The target is FAD:protein FMN transferase from Micromonospora.

Target sequence: MATTTEPGRRAWVEQVMGLPVSVHLRGPGVRDAAVAARVGAFFAELRAADDTFSTYRPDSVLGRLDGRSPDPATAEPAVREVVELCERARLRTDGRFDARRLPLPRGGVGFDPSGLVKGWAVARAARWLTDLPDHDVCLNAGGDVLLRAAPDRPAWRVGVEDPQRPGHLLDVLERASGAVATSGT

Starting nanobody, numbered sequentially along the chain: QVQLAESGGGLVQAGGSLRLSCAASGRWANGDDGGWFRQAPGKERDFVAGIKRQKQYRYYADSVKGRFTITRDNYKNTLYLQMDSLKPEDTAVYYCKGFDMQYQREFRLPVWGQGTLVTVSS

This is the structural model for those sequences.
């Protein structure tokens, strides 16, 4: 029987952007400070996205606009990117997605990209984890799951939570890589 | 495709209470925001209350804070708005908002109910 070195595993879970977000890593030295620092950077980037795009907070970048549209000439790059992505989504959906004039939580009508920002922020932050060449990643952001495992390593076993009974599983999926949405339906 | 149906509206005297319900046909996306909005005649649709997947994250318009409570029952797939100490200025059509996962990880489409009328008489 060949002895396989099963890679170490570690998990982190935080509440960010109003979601439970978990990171599971497999690989060498998962308990090292350098790996923990990358996971910290991943979560910090999610918090920075909330600092930019929260429509609930008066002190976010969008909150400070107080309903005004971002100015393309002065908007920071992340805001310009999200505005462009929202416009593309509007065109692709024939106006069913339209972030431009939505009722804002703090009053009035204005730019609200909330339907896009969470997925965008998670995908962007995931580079902190997926740029680890020797680690497999299972990232779960409120049911949006991103997986990566080397072809010669075990697939991830991902539980699909029952939206009717939190904490109970409907199914267990095995995936080596990919994206899975497990939102309630 | 998620469809939302509000109920619980009606005529009530100032100081009274109503409880609105929003039932989804299907299930809303796990981890998505739910919310209540209202539209008075001649006005744009205004935010009333929001709730994230983590139920401790609840948000209220200043005009309703302390009087309205948003709750969520994931088992019944239903969003609620308890409205206490109602005032004539709360008169409006109330809409719930959720999201459809039609475009999965790229973005989520907002979905609105058809609305339920709340009339508060003095």

All structures and outcomes here were computed, and none was checked by experiment.

The first design combined Q54L and F99Y and was predicted to bind far better than the starting nanobody. In CDR2, leucine gave up glutamine's hydrogen bond to target Q15 but stayed against Q15, G18, L19 and P20, adding a backbone hydrogen bond with G18. That largely nonpolar patch plausibly suited it. In CDR3, Y99 met target G115 more fully than phenylalanine had, while binder Q56, Q104 and R105 gained hydrogen bonds. Neither substitution could be credited alone, and both were carried forward.

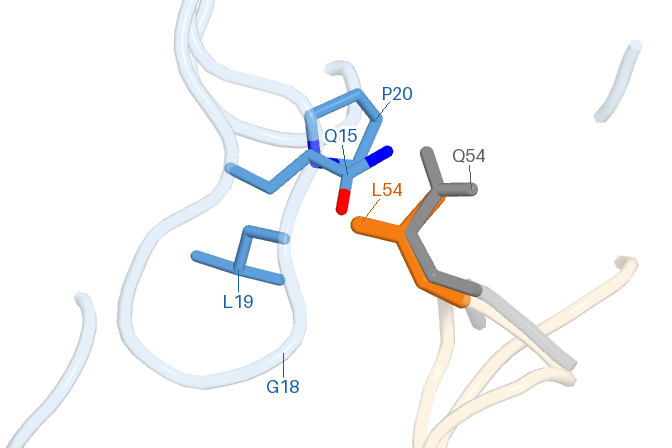
Q54L beside target Q15, G18, L19 and P20, with the old side chain gray, the new one orange and the target's residues blue. The close-ups each come from a single predicted structure, whose polar contacts are dashed; some don't hold up in repeat predictions, and the text doesn't count them.

Adding R53T and E106Y made predicted affinity fall sharply. Binder R53 in CDR2 had rested on target L19 and P20 and hydrogen-bonded to the G142 backbone, while E106 in CDR3 had formed a salt bridge with target R92. The variant had no reliable pose, but threonine's shorter reach and tyrosine's lack of charge were both plausible causes.

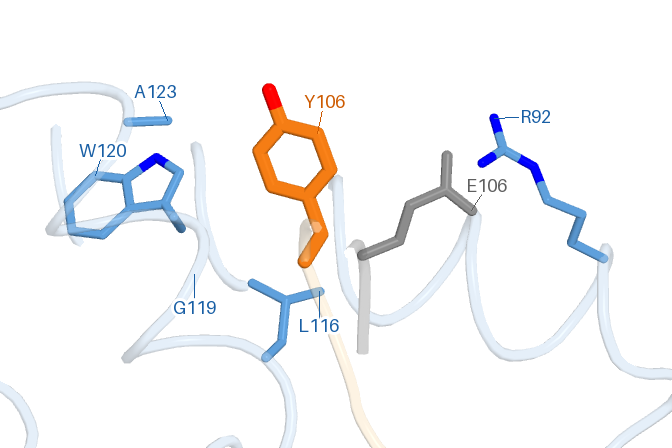
E106Y with target R92, L116 and W120.

K52S with L54F, both in CDR2, came out far behind the best design so far in the prediction. Binder K52 had lain against target G18 and Y56, near the patch occupied by L54. Serine may have been too short or phenylalanine too bulky, although the placement was too uncertain to tell.

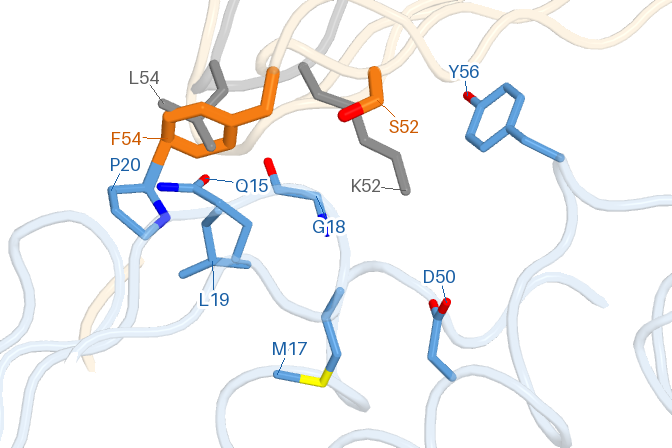
K52S and L54F near target Q15, G18, L19, P20 and Y56.

With Q56L and Y57H, the modelled interaction got much weaker. Both original CDR2 residues had hydrogen-bonded to target Q15, and Y57 had also touched target G18. No dependable complex emerged. A leucine side chain cannot hydrogen-bond and histidine is shorter than tyrosine, so the hold on Q15 may have suffered.

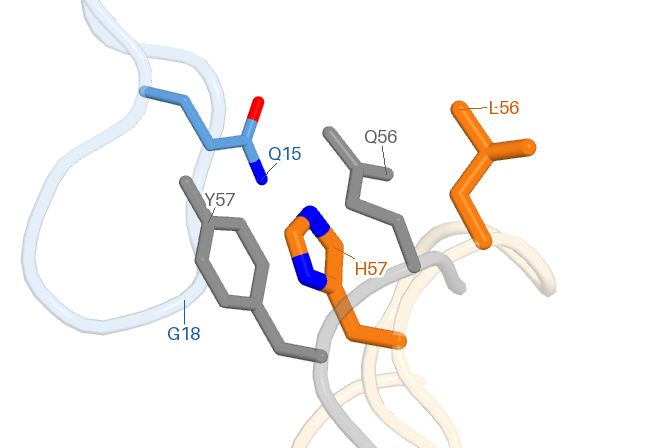
Q56L and Y57H beside target Q15 and G18.

The design with L54A and F107R was predicted to bind far worse. F107 in CDR3 had nestled among target A89, T93, F97 and L116, a mostly hydrophobic site where burying a charge would probably be costly. Alanine would also cover less of target L19 and P20. Without a trustworthy pose, both explanations remained inferences.

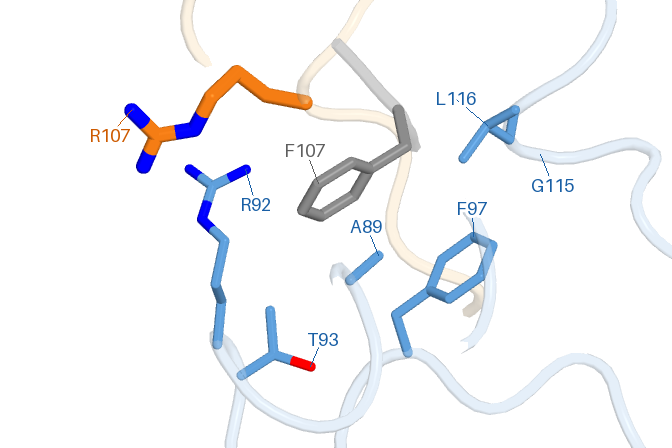
F107R laid onto the earlier design's pose, among target A89, R92, T93, F97 and L116.

Pairing D33N with L54R also lowered predicted affinity greatly. D33 in CDR1 had formed a salt bridge with target K118, which neutral asparagine could not reproduce, and arginine would bring a charge to the patch around target L19. The variant could not be placed reliably.

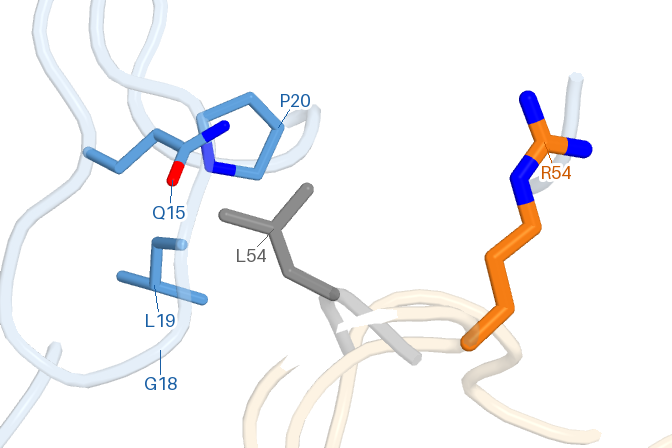
L54R overlaid on the earlier design's pose, beside target Q15, G18, L19 and P20.

Next came Y59S and Y99L, which left the modelled interaction far weaker. Y59 in CDR2 had leaned on target Y56, and Y99 in CDR3 on target G115. The new contacts were uncertain, but replacing both rings presumably removed useful flat surfaces.

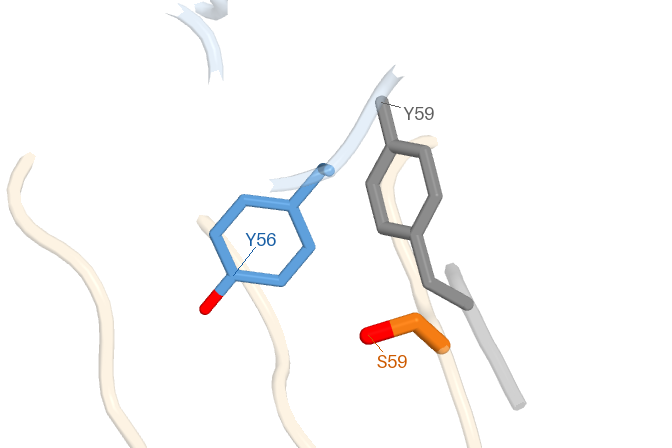
Y59S next to target Y56.

Q104R and L109E, both in CDR3, put the design well behind in the prediction. Binder Q104 had hydrogen-bonded to target D144, and L109 had sat against target R96 and F97. The new charges looked complementary to D144 and R96 on paper, yet no convincing pose formed. Losing leucine's nonpolar contact may have outweighed any attraction.

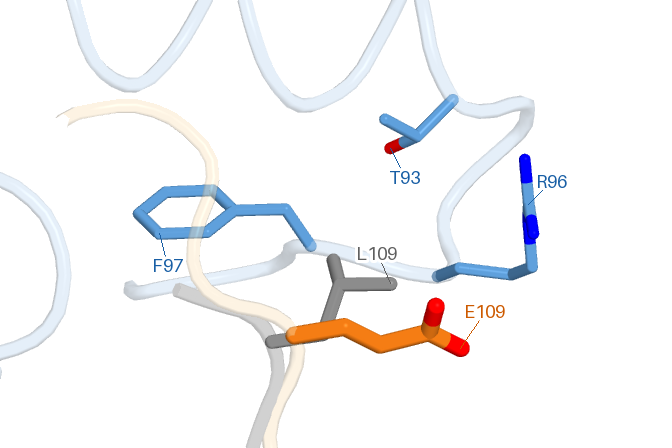
L109E placed on the earlier design's pose, near target T93, R96 and F97.

With R53Q and M101H, predicted affinity rose. In CDR2, Q53 kept arginine's contacts with target L19, P20 and G142, including the hydrogen bond to the G142 backbone. In CDR3, H101 only grazed target S183, as methionine had. Binder Q104 and R105 actually lost their hydrogen bonds, so the contacts did not explain the gain. This became the best design so far, with both substitutions carried forward.

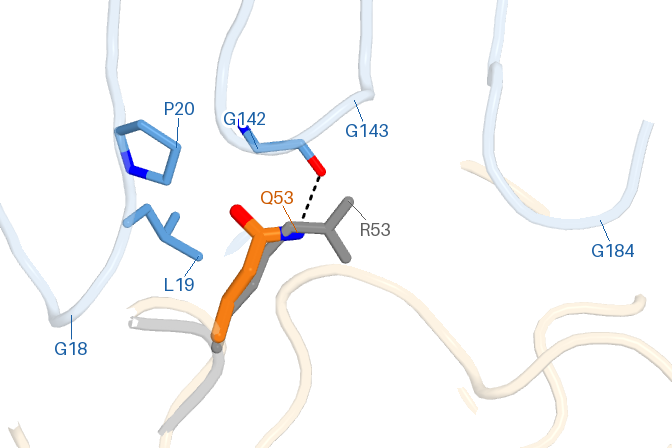
R53Q among target L19, P20, G142 and G143.

On that background, N30S with Q56G was predicted to bind much worse. Serine in CDR1 retained little of asparagine's contact with target S183, and glycine in CDR2 lost the hydrogen bond to target Q15. Binder Q53 and L54 also lost their hydrogen bonds to the target backbone, suggesting that glycine may have loosened the loop.

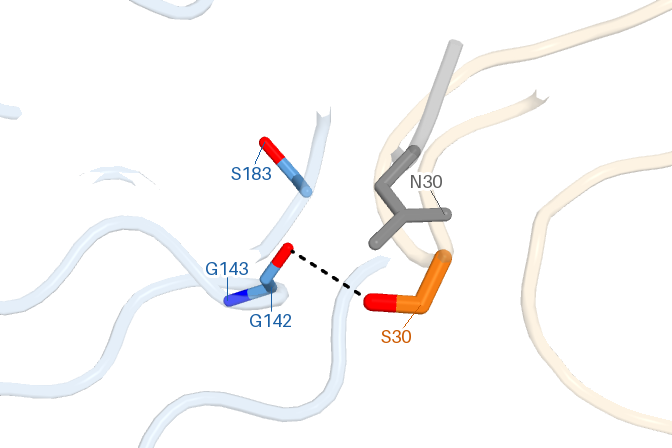
N30S near target G142, G143 and S183.

Y59T and Q104P together weakened the modelled interaction greatly. Binder Q104 had by now only brushed target A181, whereas Y59 still lay against target Y56. The variant had no dependable pose. Loss of the ring could have been responsible, as could proline's restriction of the CDR3 backbone.

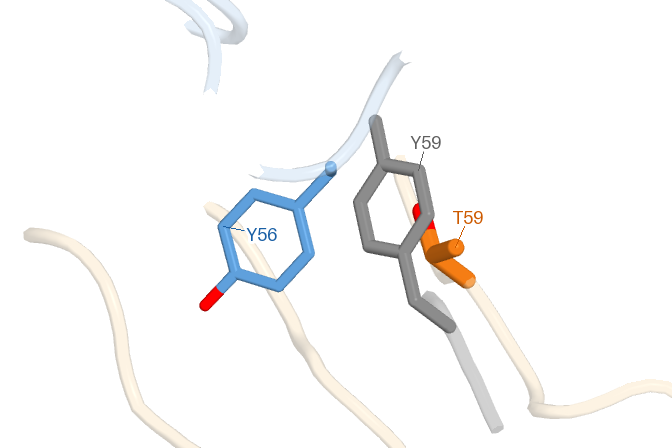
Y59T beside target Y56.

The design carrying Q53L and H101F came out behind in the prediction. Leucine stayed against target L19, P20 and G142 but lost the hydrogen bond to the G142 backbone. Phenylalanine made fuller contact with target S183 than histidine had, so the missing bond seemed a reasonable, though unisolated, explanation.

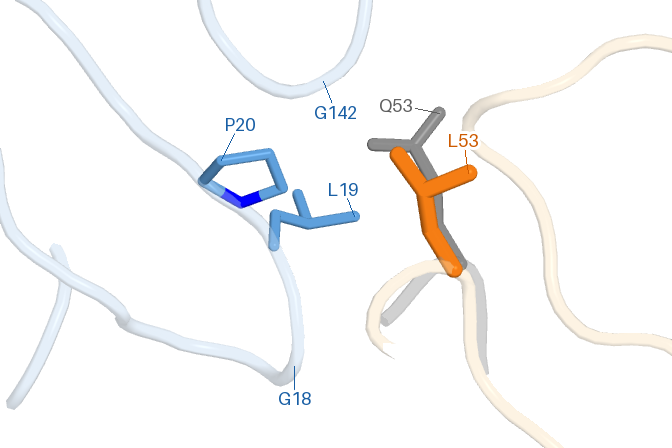
Q53L with target G18, L19, P20 and G142.

Predicted affinity dropped steeply with Y103I and E106R in CDR3. Binder Y103 had touched target T93 and hydrogen-bonded to R96, a bond isoleucine's side chain could not make. Arginine at 106 would face target R92 with a like charge where there had been a salt bridge. That repulsion was only inferred, since the binder's position was uncertain.

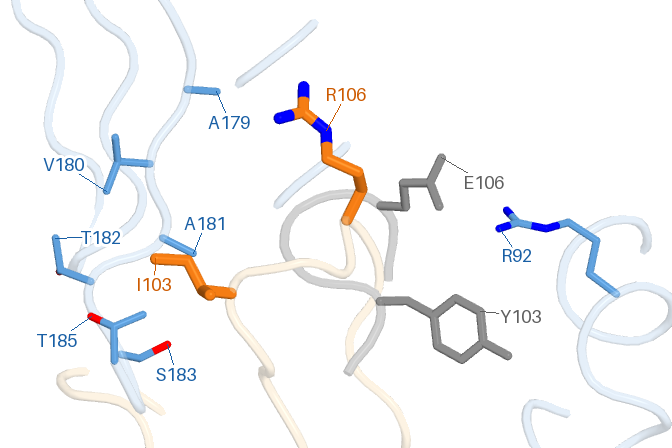
Y103I and E106R laid onto the earlier design's pose, with target R92, A179, A181 and S183.

F107Y plus R108H, also in CDR3, was predicted to bind worse. Tyrosine occupied the same site among target A89, T93, F97 and L116, and histidine kept the backbone hydrogen bond with target G115 while removing a like charge near K118. However, binder Y103 lost its packing against target T93, as did binder R105 against target A179, hinting at a less favorable fit of the loop.

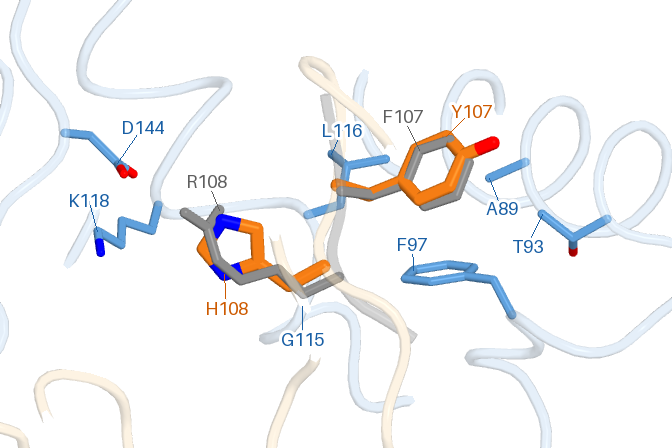
F107Y and R108H among target A89, T93, F97, G115, L116 and K118.

With K52R and Y59F in CDR2, the modelled interaction became far weaker. Arginine gained a salt bridge with target D50 and a hydrogen bond to the M17 backbone, but lost lysine's contact with target Y56 and came close to the positive K118. F59 still met target Y56, and binder D33 regained a salt bridge with K118. Repulsion, lost packing or the missing hydroxyl may have contributed, but the contacts did not clearly explain so large a fall.

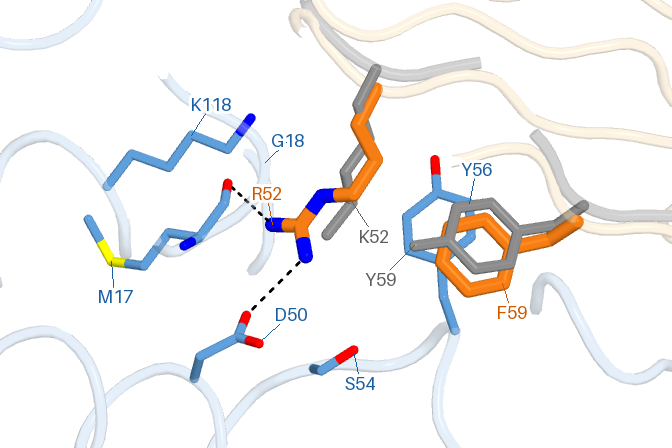
K52R and Y59F near target M17, D50, Y56 and K118.

G34V with Y99S lowered predicted affinity. Position 34 in CDR1 made no lasting target contact as either residue, and serine in CDR3 lost tyrosine's light touch on target S114 and G115. These small changes explained little, leaving an effect on loop shape as a possibility.

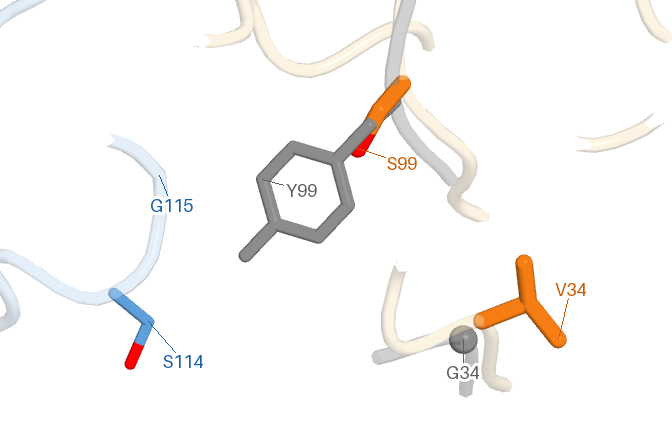
G34V and Y99S with target S114 and G115.

The best design overall carried R53Q, Q54L, F99Y and M101H, and was predicted to bind far better than the start, with a confidently modelled interface.

Final sequence: QVQLAESGGGLVQAGGSLRLSCAASGRWANGDDGGWFRQAPGKERDFVAGIKQLKQYRYYADSVKGRFTITRDNYKNTLYLQMDSLKPEDTAVYYCKGYDHQYQREFRLPVWGQGTLVTVSS

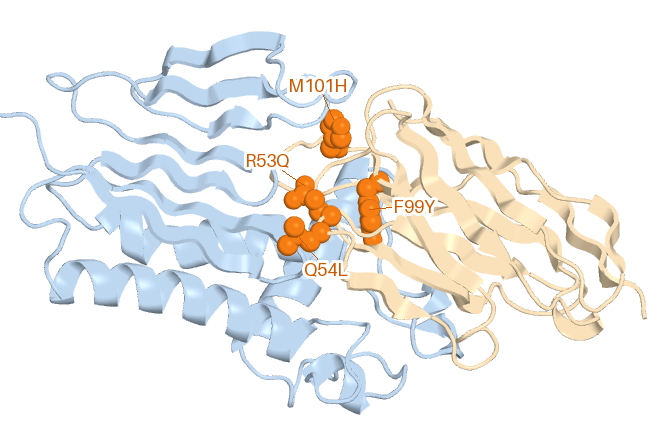
The whole final complex, with the target pale blue, the binder pale orange and the side chains that differ from the start as orange spheres.

Against this target, the predictions favored a CDR2 combining close packing with hydrogen bonds: leucine at 54 on target G18, L19 and P20, glutamine at 53 reaching the target G142 backbone, and Q56 and Y57 bonding to target Q15. Binder K52 and Y59 lay against target Y56. In CDR3, they favored hydrophobic F107 and L109 around target F97, a hydrogen-bonding tyrosine at 103 by target R96, and an acidic residue at 106 opposite target R92. Binder Y99 and H101 made only light contact. The untested framework also took part, with F37, R45 and W112 around target P103 and E44 paired with target R101.

The predictions went against designs that put charges at binder 54, 107 or 109, made 54 much smaller or bulkier, removed the acid at 106, dropped the rings at 59 or 99, or gave up hydrogen bonds at 53, 56 or 103. Even conservative swaps could be costly. Because substitutions always came in pairs, each single-position preference remained an inference.